Mutating a minibinder against SecB

The target was the preprotein translocase subunit SecB from Faecalicatena contorta: MGMHLQEYRVTGLTLINEADTSDNNQIKLTYQYKIFDNTASNCKIEAAVILAFSEEEKQDDKSFFVKIVMTGVFSHEDLDEDTLRKHGAKELLPLLRSHIATAMASIGMDSVIIPITRISEFNGSW

The starting design was a 66-residue minibinder: SYSPEEYRRTKEEMLASVRAKAKTPEEVNDAVNDFMEEKGDYSADMIAIALEVVEEVMFEIMDANQ

The two are predicted to dock like this:
Amino acid sequence: MGMHLQEYRVTGLTLINEADTSDNNQIKLTYQYKIFDNTASNCKIEAAVILAFSEEEKQDDKSFFVKIVMTGVFSHEDLDEDTLRKHGAKELLPLLRSHIATAMASIGMDSVIIPITRISEFNGSW
Amino acid sequence: SYSPEEYRRTKEEMLASVRAKAKTPEEVNDAVNDFMEEKGDYSADMIAIALEVVEEVMFEIMDANQ
């Protein structure tokens, strides 16, 4: 199947952490993606991850909002839109996940992430 | 923070829960959020697991709906 990621860019980055250090505030996670500029040979796919306090907790003076938007430019050989969305999401979401992990570390929400060496067999067992 | 075994086990639990609940991509977001709420865990490790689960289950749903 002839579809290849040509380039990608982070096209949106918002980091707001004004909340007190209280524990276990409810955080809502949302993935979104869309396809645009779709031609017979090229398309763009935008993927976003949003982490925010639940709607009920947005009423205080403190806010927490992390949004990362990534846009990938793909070449393809006249593929249908559903195939493009699936392949594009498969290529972009791991990259977006890596960026969100870095963003969370930047605001003091570190995690233990076992490094995965990038090799030709990236899809090995966990 | 999670040990590697806690990470793996938690991911398996979340996958099972989300697969049972979600029929559409939009429902995957809701199901993952429900799991985090049930556990009362919004740590970076849980969020990292949630990101992996959303990716895997959304691909499964998209493949099934072709």
């Amino acid at each position: 199947m002839g579809m290849h990621l040509q380039e990608y860019r982070v096209t949106g980055l918002t980091l707001i952490n004004e909340a007190d250090t209280s524990d276990n505030n409810q955080i809502k996670l949302t993935y979104q993606y869309k396809i645009f500029d779709n031609t017979a040979s090229n398309c763009k796919i935008e993927a976003a991850v949003i982490l925010a306090f639940s709607e009920e907790e947005k009423q205080d003076d403190k806010s927490f909002f992390v949004k990362i938007v990534m846009t990938g430019v793909f070449s393809h050989e006249d593929l249908d839109e559903d195939t493009l969305r699936k392949h594009g999401a498969k290529e972009l979401l791991p990259l977006l996940r890596s960026h969100i992990a870095t963003a969370m570390a930047s605001i003091g929400m570190d995690s233990v992430i076992i490094p995965i060496t990038r090799i030709s067999e990236f899809n090995g067992s966990w | 923070s999670y040990s590697p075994e806690e990470y793996r086990r938690t991911k398996e639990e979340m996958l099972a829960s989300v697969r049972a609940k979600a029929k559409t991509p939009e429902e995957v977001n809701d199901a993952v959020n429900d799991f985090m709420e049930e556990k009362g865990d919004y740590s970076a490790d849980m969020i990292a697991i949630a990101l992996e689960v959303v990716e895997e289950v959304m691909f499964e749903i998209m493949d099934a709906n072709q």

The site combined a target strand running from Ile27 to Tyr31, neighboring loops, and a helical surface where Leu93, Ile100 and Met104 lay among basic residues such as Lys90 and Arg97. The binder met it mainly with its second and third helices. All structures and outcomes here were computed, and none was tested in the lab. Each variant was compared with the parent sequence, meaning the best design up to that point.

The first variant was A50F/F59W. In the binder's third helix, Ala50 had grazed target Leu29, and Phe59 had rested on target Lys90 and Leu93. Predicted affinity decreased. No reliable pose emerged, so crowding by the two larger side chains was only a possible cause.

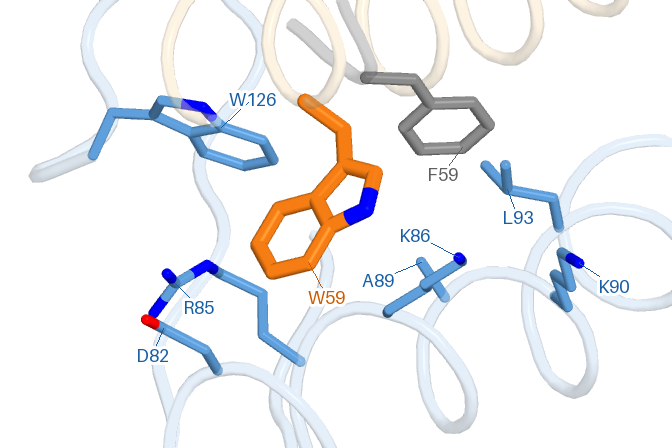
F59W near target Lys86, Lys90 and Leu93, with the old side chain gray, the new one orange and target residues blue. Here and below, any dashes link polar atoms that lie close in one sampled model; the description keeps to bonds found in a majority of the models.

In D45S/A50L/L51K, binder Asp45 and Ala50 had only brushed target Ser111 and Leu29, while binder Leu51 had sat among target Leu29, Val49, Arg97 and Ile100. The modelled interaction got much weaker, and the binder could not be placed with confidence. Lysine plausibly suited neither the greasy patch nor the positive Arg97.

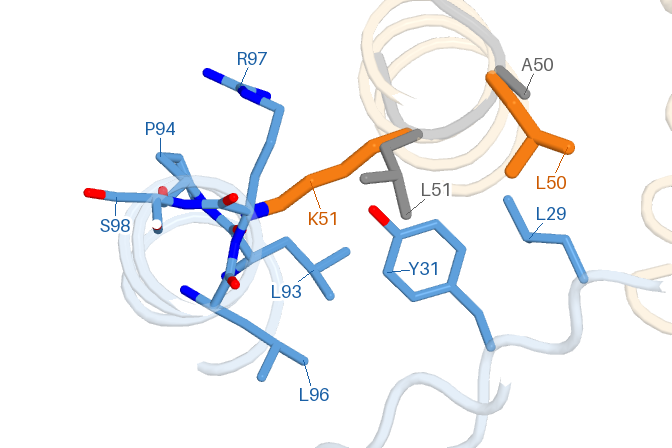
L51K and A50L overlaid on the parent's pose, near target Leu29, Tyr31 and Arg97.

A44T/D45E changed two binder residues that had lightly touched target Met104 and the Met109 to Ser111 loop. Predicted affinity held about level. Thr44 still skimmed the loop and Glu45 found no steady partner, suggesting that this edge tolerated modest changes.

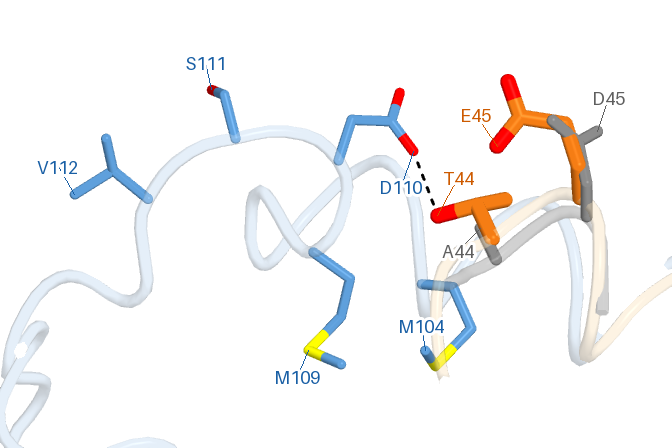
A44T and D45E beside target Met109, Asp110 and Ser111.

M58V/F59Q replaced binder Met58, which had leaned on target Tyr31, and Phe59, the partner of target Lys90 and Leu93. The modelled interaction hardly changed. Both positions gave up most of their contact, but binder Tyr7 reached target Ile113 and binder Asp45 hydrogen-bonded to target Ser111, perhaps compensating.

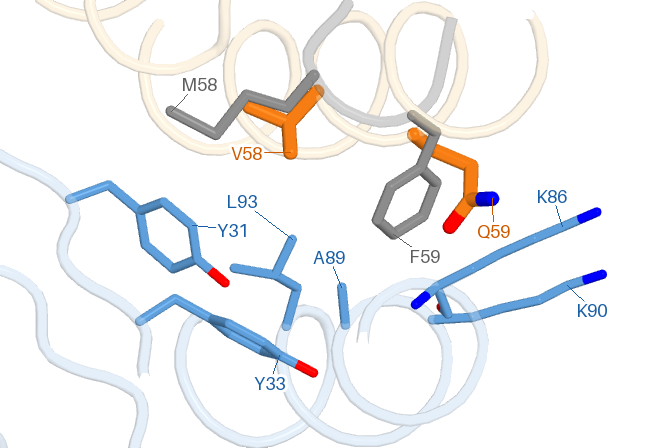
F59Q and M58V near target Tyr31, Lys90 and Leu93.

Y42F/L51F altered binder Tyr42, a loop residue lying along target Asn25 to Ile27, and binder Leu51, in the patch around target Leu29 and Ile100. This pair was expected to reduce affinity. Its pose was uncertain, so the lost hydroxyl and the bulkier ring at 51 both remained suspects.

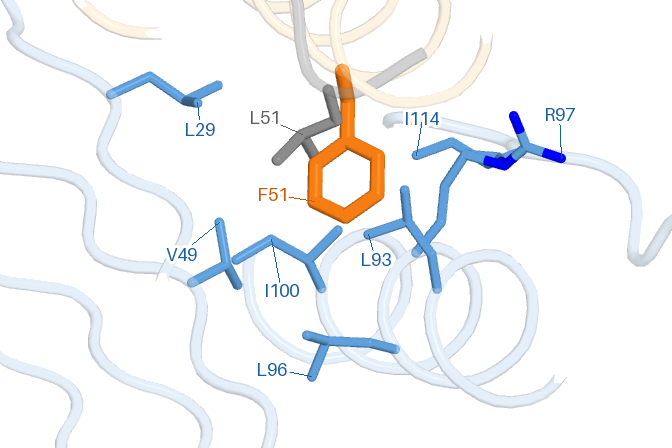
L51F among target Leu29, Val49, Arg97 and Ile100.

In A48M/E55Q, binder Ala48 had lacked a steady contact, while Glu55 had touched target Leu93 and Pro94 and formed a salt bridge with Arg97. Predicted affinity increased, and the variant became the parent sequence. Met48 reached target Arg97, Ala101 and Met104, whereas Gln55 kept Leu93 but lost the salt bridge. The added nonpolar packing may have outweighed that loss, though neither mutation was tried alone.

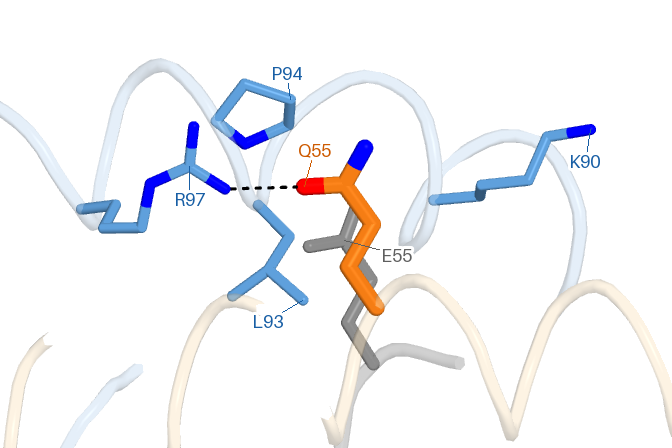
E55Q beside target Leu93, Pro94 and Arg97.

Next came I47M/E52K/M62W. Binder Ile47 had contacted the target's Leu51 and Met104, Glu52 its Arg97, and Met62 its Lys86. The modelled interaction weakened. Trp62 spread over target Arg85, Lys86 and Ala89, but Met47 traded its partners for target Ile27, and Lys52 put a positive charge beside Arg97. Repulsion and lost packing were both likely costs.

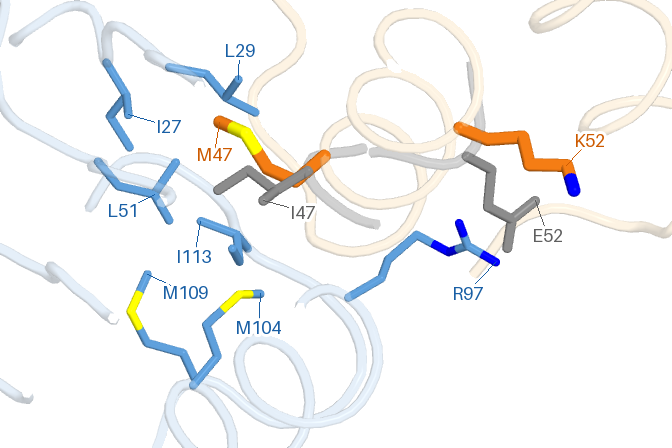
I47M and E52K near target Ile27, Arg97 and Met104.

S1G/P25K/M48I changed the binder's free first residue, its Pro25, which had grazed target Tyr33, and its Met48, which had covered target Arg97, Ala101 and Met104. Predicted affinity fell sharply, with no dependable pose. Isoleucine may have lacked methionine's reach, or lysine may have been unwelcome near the target's basic helix.

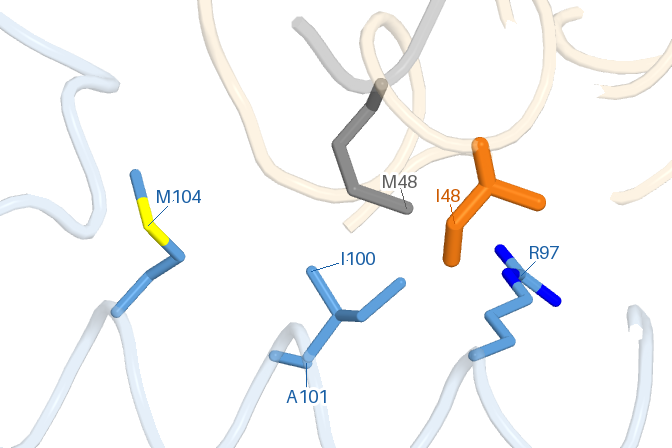
M48I facing target Arg97, Ala101 and Met104.

For N33T/Y42F, binder Asn33 had touched target Lys28 and Leu29 and hydrogen-bonded to the Leu29 backbone, while binder Tyr42 had lain on target Gln26 and Ile27. A large drop in affinity was predicted. The pose was unresolved, but the shorter threonine might have been unable to reach that backbone.

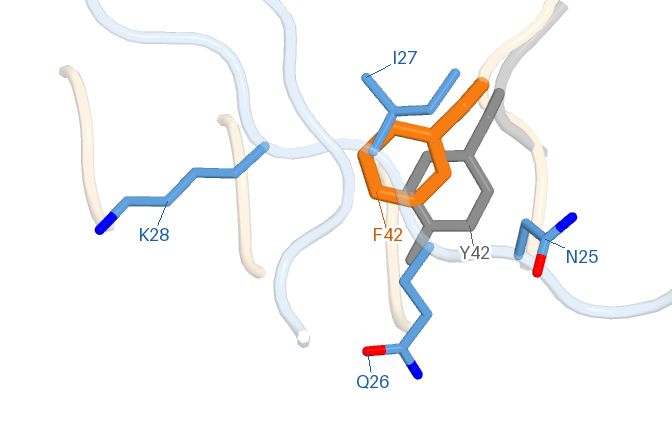
Y42F overlaid on the parent's pose, beside target Asn25, Gln26 and Ile27.

Y42F/L51E/Q55E changed binder Tyr42, on target Gln26 and Ile27, along with binder Leu51, in the target's Leu29 and Ile100 patch, and Gln55, on target Leu93. The modelled interaction became far weaker, and no trustworthy pose was found. Even with Arg97 nearby, burying glutamate among nonpolar side chains was probably costly.

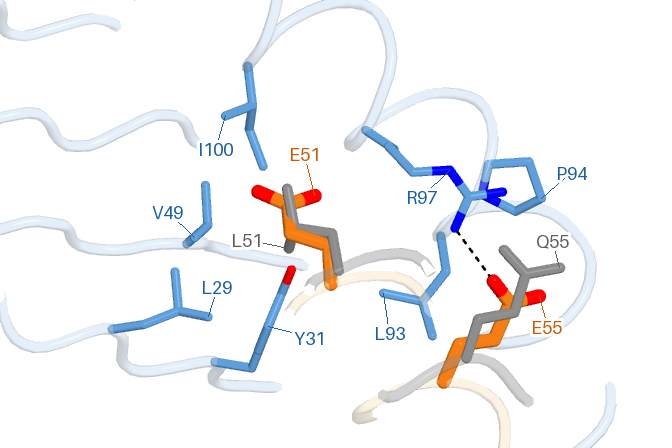
L51E and Q55E near target Leu29, Leu93, Arg97 and Ile100.

S1V/Y42L combined a change at the binder's untouched first residue with replacement of the ring lying on target Gln26 and Ile27. It was expected to reduce affinity greatly. The pose shifted: Leu42 settled among target Ile27, Met104, Met109 and Ile114, and binder Met48 lost target Met104. Tyrosine may have helped hold the original alignment.

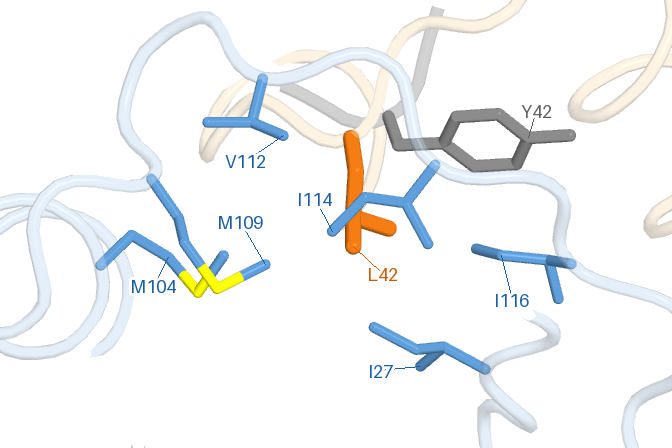
Y42L with the parent overlaid on the variant's pose, near target Ile27, Met104 and Met109.

In P25E/F59L, binder Pro25 had made slight contact with target Tyr33, and Phe59 had rested on target Lys90. Predicted affinity rose substantially, making this the new parent sequence. Glu25 formed a salt bridge with target Arg85, Leu59 met target Ala89 and Lys90, and the backbone of binder Gly40 hydrogen-bonded to target Asn24. The charge pair was an appealing explanation, though its share could not be separated.

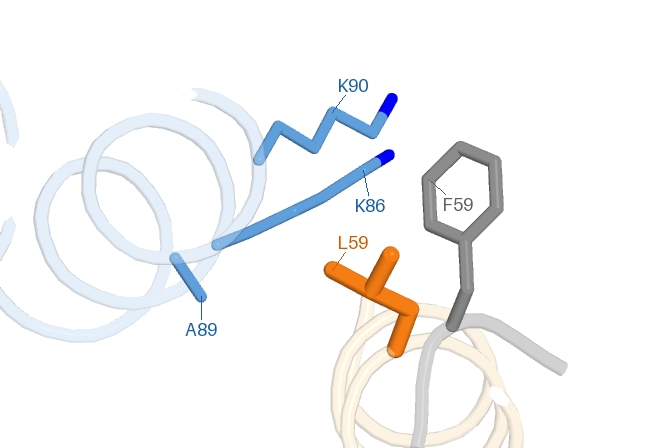
F59L beside target Lys86, Ala89 and Lys90.

N29P/Y42F replaced binder Asn29, which had touched target Thr30 and Tyr31 and hydrogen-bonded to the Tyr31 backbone, and binder Tyr42, along target Asn25 to Ile27. The modelled interaction got weaker. Pro29 lost the hydrogen bond and merely brushed the strand, while Phe42 kept tyrosine's packing partners. These contacts did not settle which mutation was responsible.

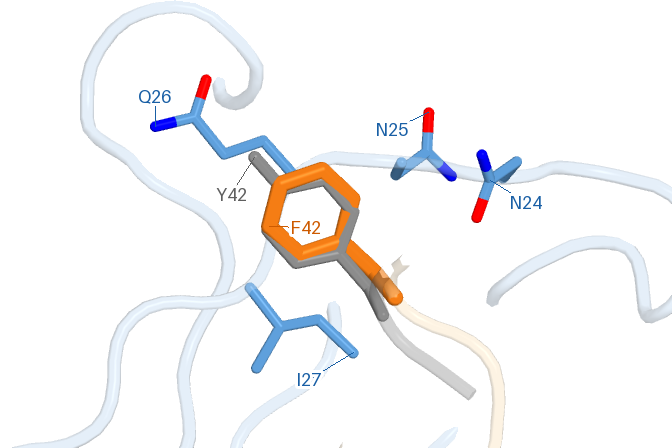
Y42F alongside target Asn24, Asn25, Gln26 and Ile27.

In N33T/V54M/Q55E, binder Asn33 had bonded to the target Leu29 backbone, Val54 had touched target Tyr31, and Gln55 had by now been hydrogen-bonding to target Arg97. Predicted affinity decreased steeply. Met54 added target Leu29 and Glu55 restored the Arg97 salt bridge, but Thr33 kept only target Lys28. Other contacts with target Asn24, Asn25 and Tyr31 also disappeared, so losing the backbone bond had probably loosened the binder's hold on the strand.

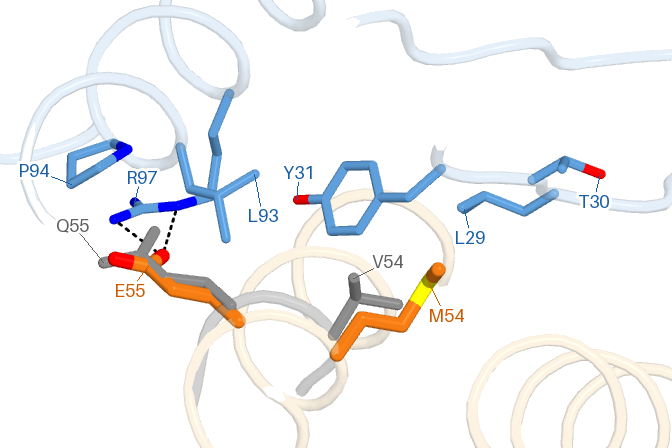
Q55E and V54M near target Leu29, Tyr31 and Arg97.

N29P/V54M/L59F changed binder Asn29, bonded to the target Tyr31 backbone, Val54, on the same tyrosine, and Leu59, on target Ala89 and Lys90. The combination was expected to enhance affinity and became the parent sequence. Pro29 again gave up the hydrogen bond, but Met54 spanned target Leu29 and Tyr31, Phe59 added target Leu93 and Pro94, and binder Asp63 formed a salt bridge with target Lys90. Broader packing plausibly paid for the lost bond. With Phe59 back, Glu25 was the only mutation left from P25E/F59L.

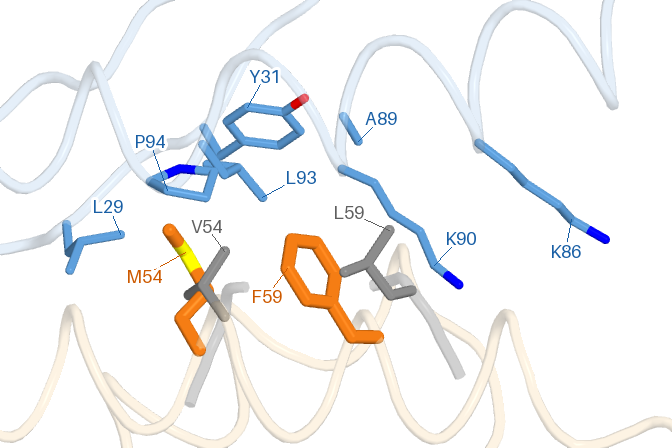
L59F and V54M near target Leu29, Tyr31, Lys90 and Leu93.

N33W/E37Q altered binder Asn33, with its bond to the target Leu29 backbone, and Glu37, which had leaned on target Gln26. The modelled interaction weakened greatly. Trp33 touched target Gln26, Ile27, Lys28 and Ser54 but lost the hydrogen bond, and Gln37 barely reached Gln26. Extra surface was apparently no substitute for a well-placed amide.

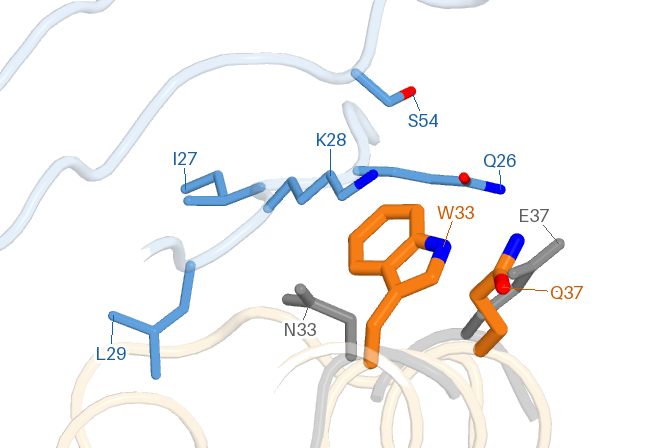
N33W and E37Q near target Gln26, Lys28 and Leu29.

In E37R/D45S, binder Glu37 had contacted target Gln26, and Asp45 had come to hydrogen-bond with target Ser111 and the Val112 backbone. Predicted affinity was essentially unchanged. Arg37 stayed on Gln26 despite the reversed charge, while Ser45 lost both bonds. Such exposed contacts may have contributed little, since water can satisfy the same groups.

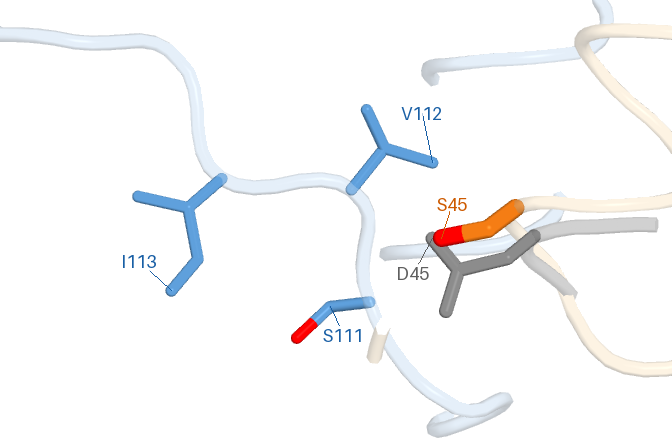
D45S beside target Ser111, Val112 and Ile113.

E25R/L51R replaced binder Glu25, the partner of target Arg85, and binder Leu51, which had nestled against target Leu29, Arg97 and Ile100. Predicted affinity dropped heavily, and the pose was uncertain. Each new arginine would have faced a target arginine, making repulsion a likely cause.

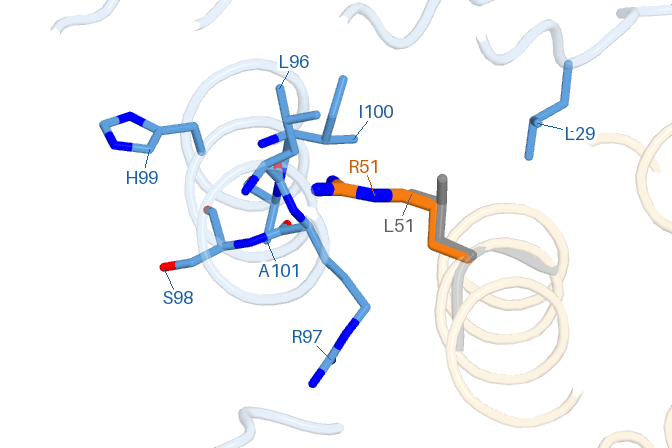
L51R overlaid on the parent's pose, near target Leu29, Arg97 and Ile100.

The best design overall carried P25E/N29P/A48M/V54M/E55Q. Its interface was modelled with confidence, and its predicted affinity was far above that of the start.

Its sequence was: SYSPEEYRRTKEEMLASVRAKAKTEEEVPDAVNDFMEEKGDYSADMIMIALEVMQEVMFEIMDANQ

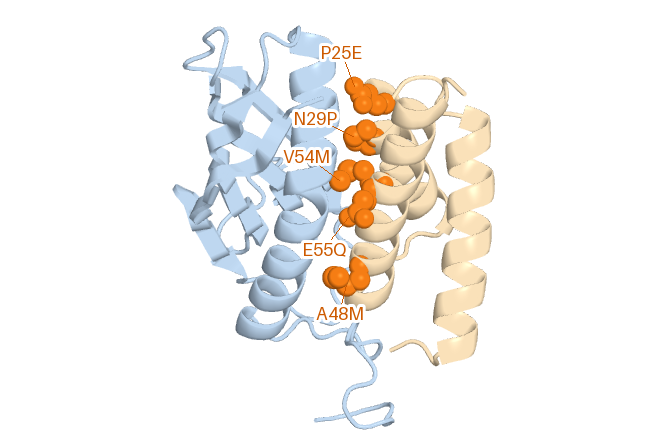
The final complex, with the target pale blue, the binder pale orange and side chains that differ from the start as orange spheres.

The predictions favored a binder whose third helix laid nonpolar side chains across the site: Ile47 and Met48 around target Met104, Leu51 against target Leu29 and Ile100, Met54 on target Leu29 and Tyr31, and Phe59 over target Ala89 to Pro94. Along the target's strand and adjoining loop, they favored binder Asn33 for its backbone hydrogen bond and Tyr42 for its packing. Opposite the target's basic residues, they favored acidic or neutral polar groups, with binder Glu25 at Arg85, Asp63 at Lys90, and Glu52 and Gln55 at Arg97.

Binder positions 37, 44, 45, 58 and 59 tolerated some substitutions. By contrast, every variant that replaced binder Asn33, Tyr42 or Leu51, or put a positive charge at 25 or 52, had lower predicted affinity. Those mutations always came with others, so their individual costs remained inferences, but the predictions favored keeping those three residues and avoiding positive charges opposite the target's arginines.